Designing a minibinder against bacterial holo-[acyl-carrier-protein] synthase

Target synthase: MVRGSGIDIVEIKKLDRAVKRWGDVFLKRVYTAKELAYSRSKRHPLQHLAARFAAKEAIFKALGNSPKLNFRDIEIINDVNGRPFCRIKNRKTSIALSLSHTDHYAVASAIL

Starting binder, 78 residues: ESKAEKTLRKLIKKAEEAKENGASKEELKELEDKVFNFARIAIERLEASPDYSAEPIRTIYRLLLDFYPDFDDDDFFD

Predicted starting complex, target first:
Amino acid sequence: MVRGSGIDIVEIKKLDRAVKRWGDVFLKRVYTAKELAYSRSKRHPLQHLAARFAAKEAIFKALGNSPKLNFRDIEIINDVNGRPFCRIKNRKTSIALSLSHTDHYAVASAIL
Amino acid sequence: ESKAEKTLRKLIKKAEEAKENGASKEELKELEDKVFNFARIAIERLEASPDYSAEPIRTIYRLLLDFYPDFDDDDFFD
Repeated sequence: MVRGSGIDIVEIKKLDRAVKRWGDVFLKRVYTAKELAYSRSKRHPLQHLAARFAAKEAIFKALGNSPKLNFRDIEIINDVNGRPFCRIKNRKTSIALSLSHTDHYAVASAIL
Repeated sequence: ESKAEKTLRKLIKKAEEAKENGASKEELKELEDKVFNFARIAIERLEASPDYSAEPIRTIYRLLLDFYPDFDDDDFFD
């Protein structure tokens, strides 16, 4: 039985503009150090950052808005097979994630 | 809807209306700066609050991502 679901789509160019305007202030408020390091190691860092932003938003929607969580409290990680999962601060909630992106958009779904 | 969210929406609407009305690039930049400066201050105050909550902060970030005041840089889909 699904206890919650969320989906989000992020336009990569809009994220790029926010990063350019705010720089590290935006990045450090939204992403963990591990997420930044992972994305920066990739050929197209903004695609991975956008996918993680969409994933965090999808997770927030699936959880039904928790007043005790912020973007950095949700960490998106890839396992040894490249499959995405999340760690949530002070929670052991199991969430099924799916992420995809093109050159222009990133999309994520989260099922609780 | 928080007071910060209401104010930010008004600033965004003002910038968008100025764009539609043919405001100069200098005027649009000034309005854009007001949007981002207000959003920065609002997030900093919310993060420092003893009653800290993610929802108003998430809303501010979403409003900023959807705010696109310079259409000359947005040729992405042509």

The target site combined hydrophobic residues (Leu15, Trp22, Phe26, Val30, Phe53, Phe60, Phe71), basic ones (Arg17, Arg21, Arg29), acidic Asp8 and Glu57, and a loop from Ser66 to Asn70. The binder met it mainly through helices 2 and 3.

Each round was compared with the reference, the best design up to that point. All structures and binding effects were computed, not measured, and may be mistaken.

1. The swap P69G replaced a helix 3 proline that only grazed target Arg17. The predicted interaction benefited, and the variant became the reference. Gly69 formed a backbone hydrogen bond to that arginine, and binder Tyr68 settled against target Ala18. Glycine probably let the helix end adjust to the surface.

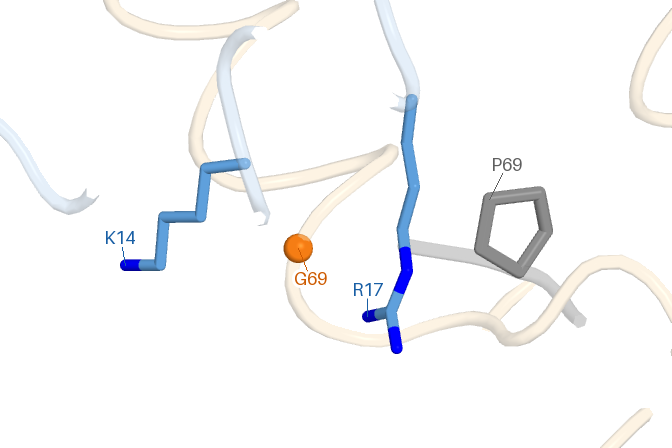
P69G near target Lys14 and Arg17, with the old side chain gray, the new residue orange and target residues blue. Throughout, dashed lines are the polar contacts of just the one model drawn; the discussion ignores those that don't recur across predictions.

2. E32N changed a helix 2 glutamate salt-bridged to target Arg21, and L65M a helix 3 leucine lying against target Phe26 and Phe53. The prediction was essentially unchanged affinity, so the reference stayed. Asn32 hardly reached the arginine, while Met65 met target Leu15 and Phe53. Either hydrophobic side chain seemed acceptable at 65, though opposing effects could have cancelled.

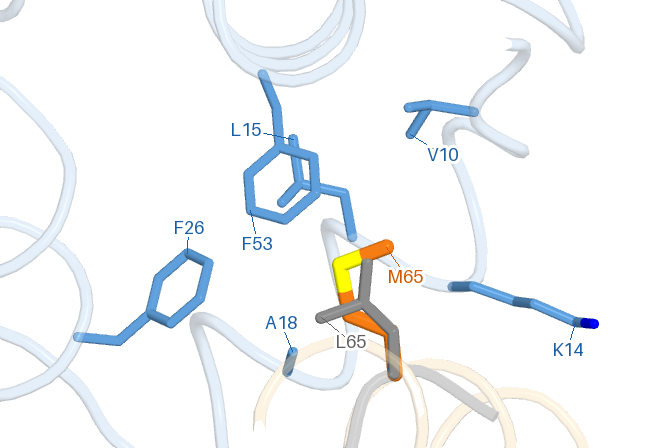
L65M among target Leu15, Phe26 and Phe53.

3. I43W, R58Y, R62H and D72K came together. Binder Ile43 had touched target Trp22, and binder Arg58 target Phe60 and Phe71; binder Arg62 and Asp72 had paired with target Glu57 and Arg17, respectively. The set was likely a major setback and was dropped. No reliable placement emerged, so lost salt bridges and added bulk were only possible causes.

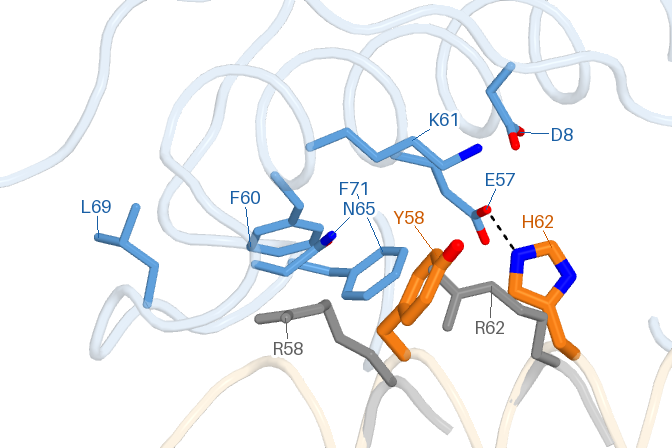
R58Y and R62H near target Asp8, Glu57, Phe60 and Phe71.

4. E32K reversed the charge facing target Arg21, and Y61R replaced a helix 3 tyrosine nestled among target Phe26, Arg29, Val30 and Phe71. The modelled interaction suffered badly, leaving the reference in place. The new contacts were uncertain, but both swaps plausibly put positive charge beside target arginines.

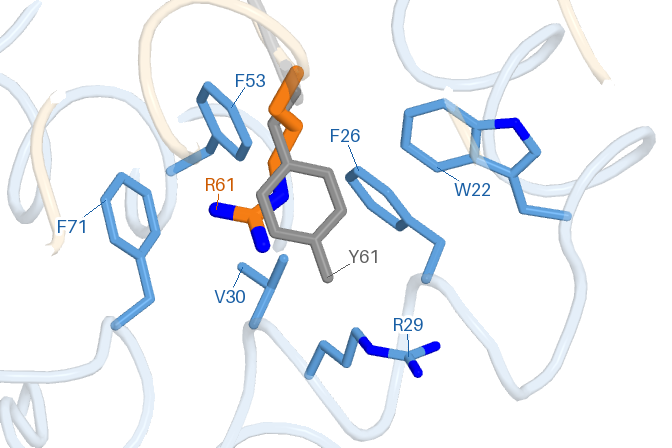
Y61R with target Phe26, Arg29, Val30 and Phe71.

5. In helix 3, E55Q changed a residue with no lasting contact, and L64H one resting on target Trp22. The predicted outcome was a gain of affinity, and both were kept. Gln55 made a backbone hydrogen bond with target Pro67, while His64 lay against target Arg21 and Trp22, hydrogen-bonding to the latter. A better fit at either the loop or the tryptophan could have been responsible.

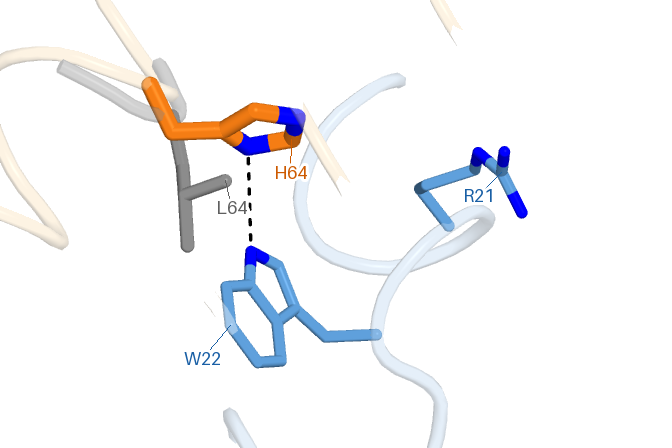
L64H beside target Arg21 and Trp22.

6. Y52G removed a loop tyrosine hydrogen-bonded to target Asn70, and Y68R replaced a helix 3 tyrosine that leaned on target Arg17 and bonded to it through the backbone. The pair was likely a severe setback and was discarded. The complex could not be modelled reliably; a looser loop or repulsion between arginines may have contributed.

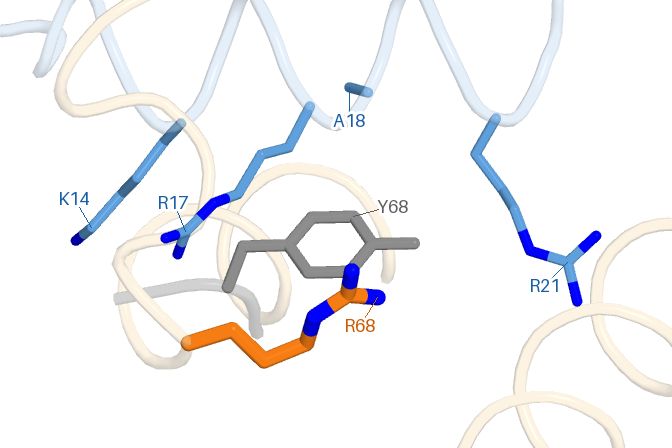
Y68R, overlaid on the earlier pose, near target Lys14, Arg17 and Arg21.

7. R58L and R62Y replaced two helix 3 arginines. The first had contacted target Phe60, Phe71 and the loop backbone; the second had salt-bridged target Asp8 and Glu57. Predicted binding suffered, and the reference stood. The binder shifted, with Leu58 against target Phe71 and Tyr62 just brushing target Ala18. Losing the arginines' polar anchoring probably allowed the slide.

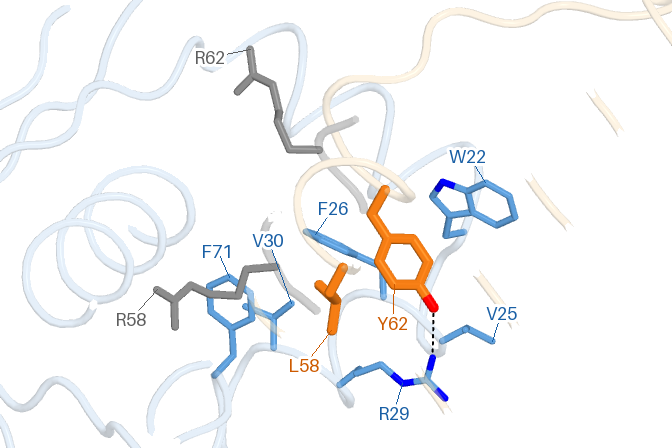
R62Y and R58L with target Trp22, Phe26, Arg29 and Phe71.

8. R62S alone shortened the arginine that reached target Asp8, Ile9, Phe53 and Glu57. The computed outcome was a loss of affinity, so arginine stayed. Ser62 managed only a hydrogen bond to target Glu57, although binder Asp66 gained a salt bridge to target Lys14. This isolated swap suggested that the acidic patch preferred a long, positive partner.

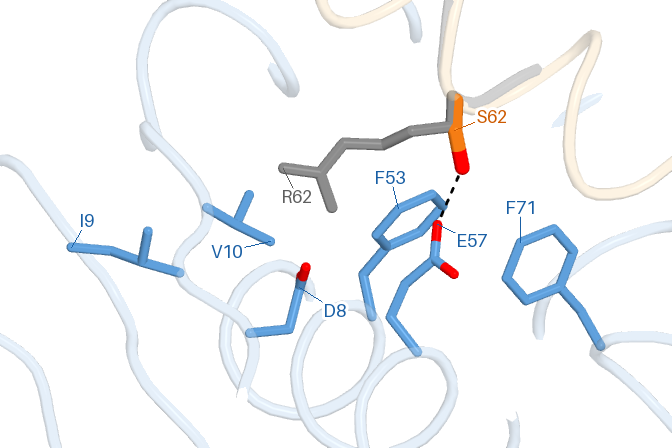
R62S near target Asp8, Phe53 and Glu57.

9. D33P and F36S altered helix 2, where the aspartate had paired with target Arg21 and the phenylalanine had covered target Arg21 and Trp22. Alongside them, R58F altered the contact with target Phe60 and Phe71, and Y68W that with target Arg17. The combination was likely a large setback and was not kept. Without a dependable structure the cause was unclear, though proline may have disrupted the helix.

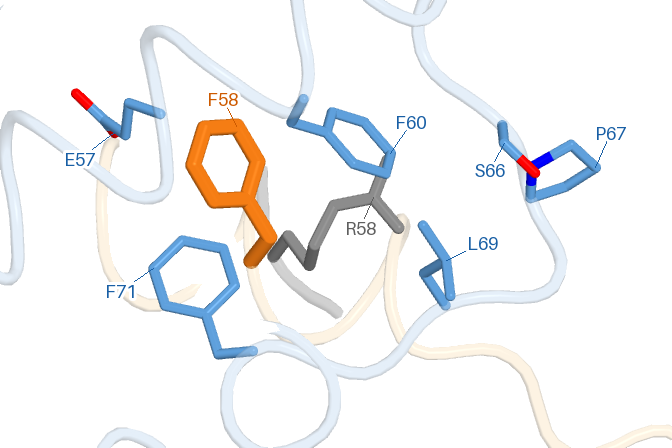
R58F near target Phe60, Ser66, Leu69 and Phe71.

10. Y52N changed the partner of target Asn70, and R62M that of target Asp8 and Glu57. The predicted interaction suffered greatly, and the reference held. No trustworthy arrangement was found. Methionine offered length without charge, which probably hurt, but the tyrosine's loss may also have mattered.

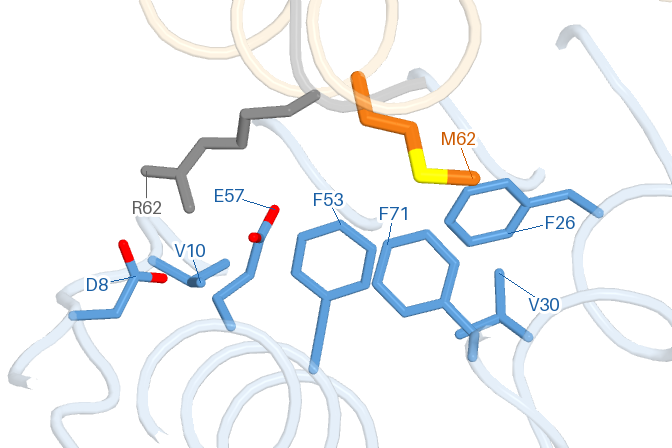
R62M, overlaid on the earlier pose, near target Asp8, Phe53 and Glu57.

11. D33E lengthened an acid paired with target Arg21. A54P changed an alanine at the start of helix 3 that bonded to the backbone of target Pro67 and touched target Lys68, Leu69 and Asn70. Affinity was predicted to rise, and both swaps joined the reference. Pro54 kept the packing without the hydrogen bond, and Glu33 scarcely reached the arginine. These contacts did not explain the gain; proline may have stiffened the helix start.

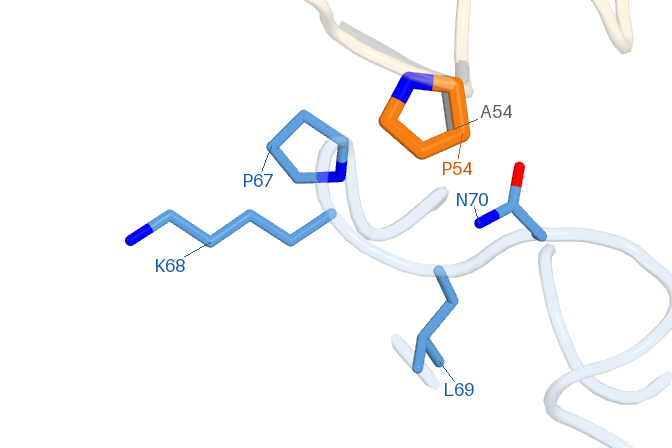
A54P against target Pro67, Lys68, Leu69 and Asn70.

12. E33A trimmed the glutamate skimming target Arg21, and S53G removed a loop serine hydrogen-bonded to the backbone of target Pro67. This was likely a major setback, and neither was retained. The binder's position became uncertain, perhaps because glycine left its loop too mobile.

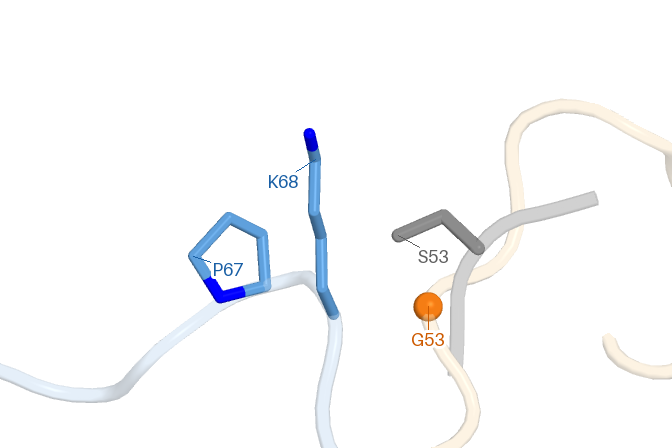
S53G, overlaid on the earlier pose, beside target Pro67 and Lys68.

13. F36R and I43L changed helix 2 residues touching target Trp22, the former also target Arg21. Y61L removed a ring set among target Trp22, Phe26, Arg29 and Phe71, and Y68A one resting on target Arg17. The modelled interaction benefited, and all four were carried forward. Arg36 preserved the old packing, Leu43 added target Arg29, Leu61 met target Arg29, Val30 and Phe71, and Ala68 fitted against target Arg17 and Ala18. Smaller side chains may have seated helix 3 better, but no swap could be credited individually.

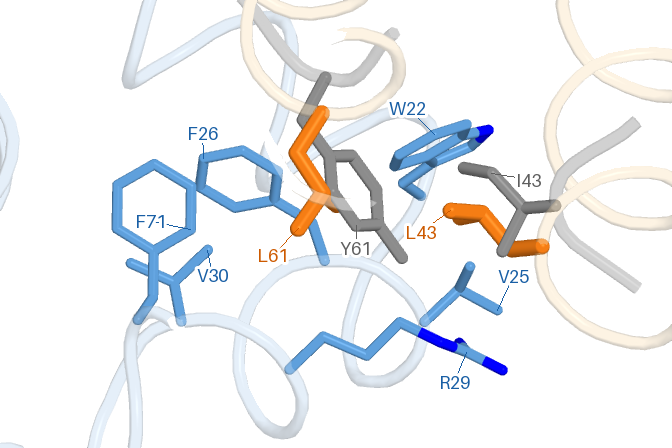
Y61L and I43L among target Trp22, Arg29, Val30 and Phe71.

14. In helix 3, P56K replaced a proline without a stable target contact, and H64I the histidine on target Trp22. The prediction was a gain of affinity, making this the reference. Lys56 still had no steady partner, whereas Ile64 spanned target Trp22 and Phe26. Broader hydrophobic contact, a more regular helix, or both may have helped.

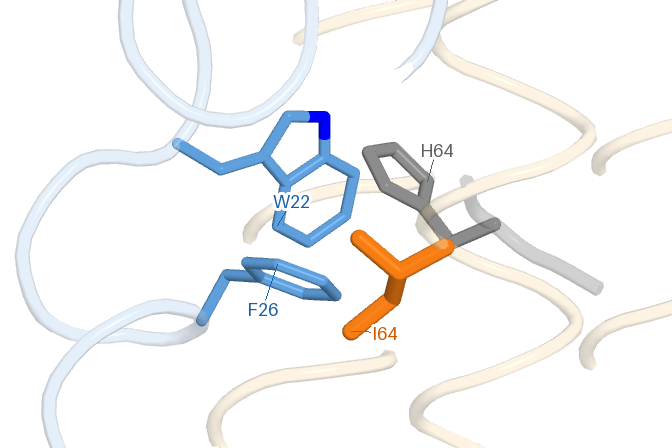
H64I beside target Trp22 and Phe26.

15. L43V shortened a contact with target Arg29, and P54A changed the proline against the target loop. D73E and F76L altered tail residues that only brushed target Lys20 and Arg21, respectively. The set was likely a setback and was left behind. All four positions kept their partners, but binder Leu61 lost target Val30, and binder Phe71 its backbone bond to target Arg17. The result fitted a stiffening role for binder Pro54 without proving it.

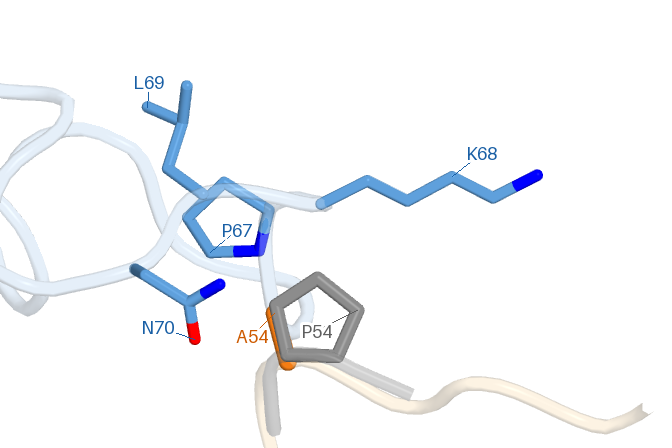
P54A against target Pro67, Lys68, Leu69 and Asn70.

16. R62Y replaced the arginine paired with target Glu57, and F76L again changed the tail near target Arg21. The computed interaction suffered, and the reference remained. Tyr62 hydrogen-bonded to target Glu57 and touched target Phe71, while binder Leu76 stayed peripheral. As with serine, a neutral hydrogen bond seemed a poor substitute for a salt bridge.

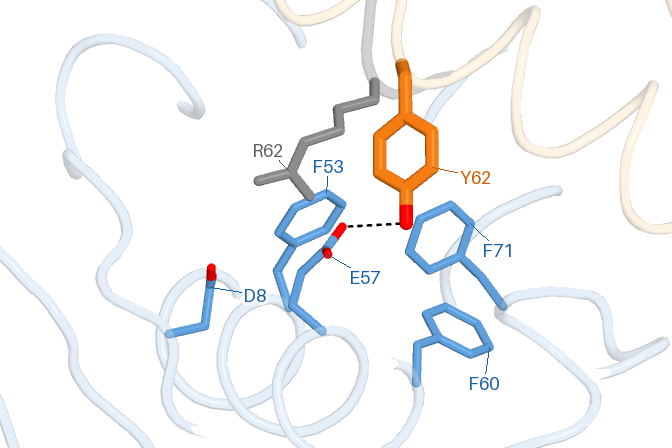
R62Y near target Asp8, Glu57 and Phe71.

The best design came from round 14 and was predicted to bind far better than the start. It carried D33E, F36R, I43L, A54P, E55Q, P56K, Y61L, L64I, Y68A and P69G.

Final binder: ESKAEKTLRKLIKKAEEAKENGASKEELKELEEKVRNFARIALERLEASPDYSPQKIRTILRLILDFAGDFDDDDFFD

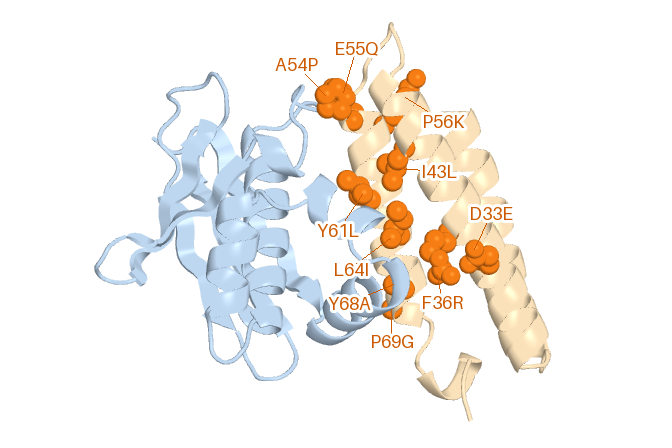
The final complex, with the target pale blue, the binder pale orange and side chains that differ from the start as orange spheres.

The predictions favored aliphatic side chains at binder positions 61, 64 and 65, covering target Trp22, Phe26, Val30, Phe53 and Phe71, with binder Leu43 and Glu47 against target Arg29. Arginine at binder 62, facing target Glu57, had the clearest support. Binder Arg58, Tyr52 and Ser53 also appeared worth keeping, although each was changed only alongside other swaps. The models preferred glycine at 69 and, within combinations, proline at 54 and alanine at 68. They disfavored neutral residues at 62, along with combinations that put arginine at 61 or 68, glycine at 52 or 53, or proline within helix 2.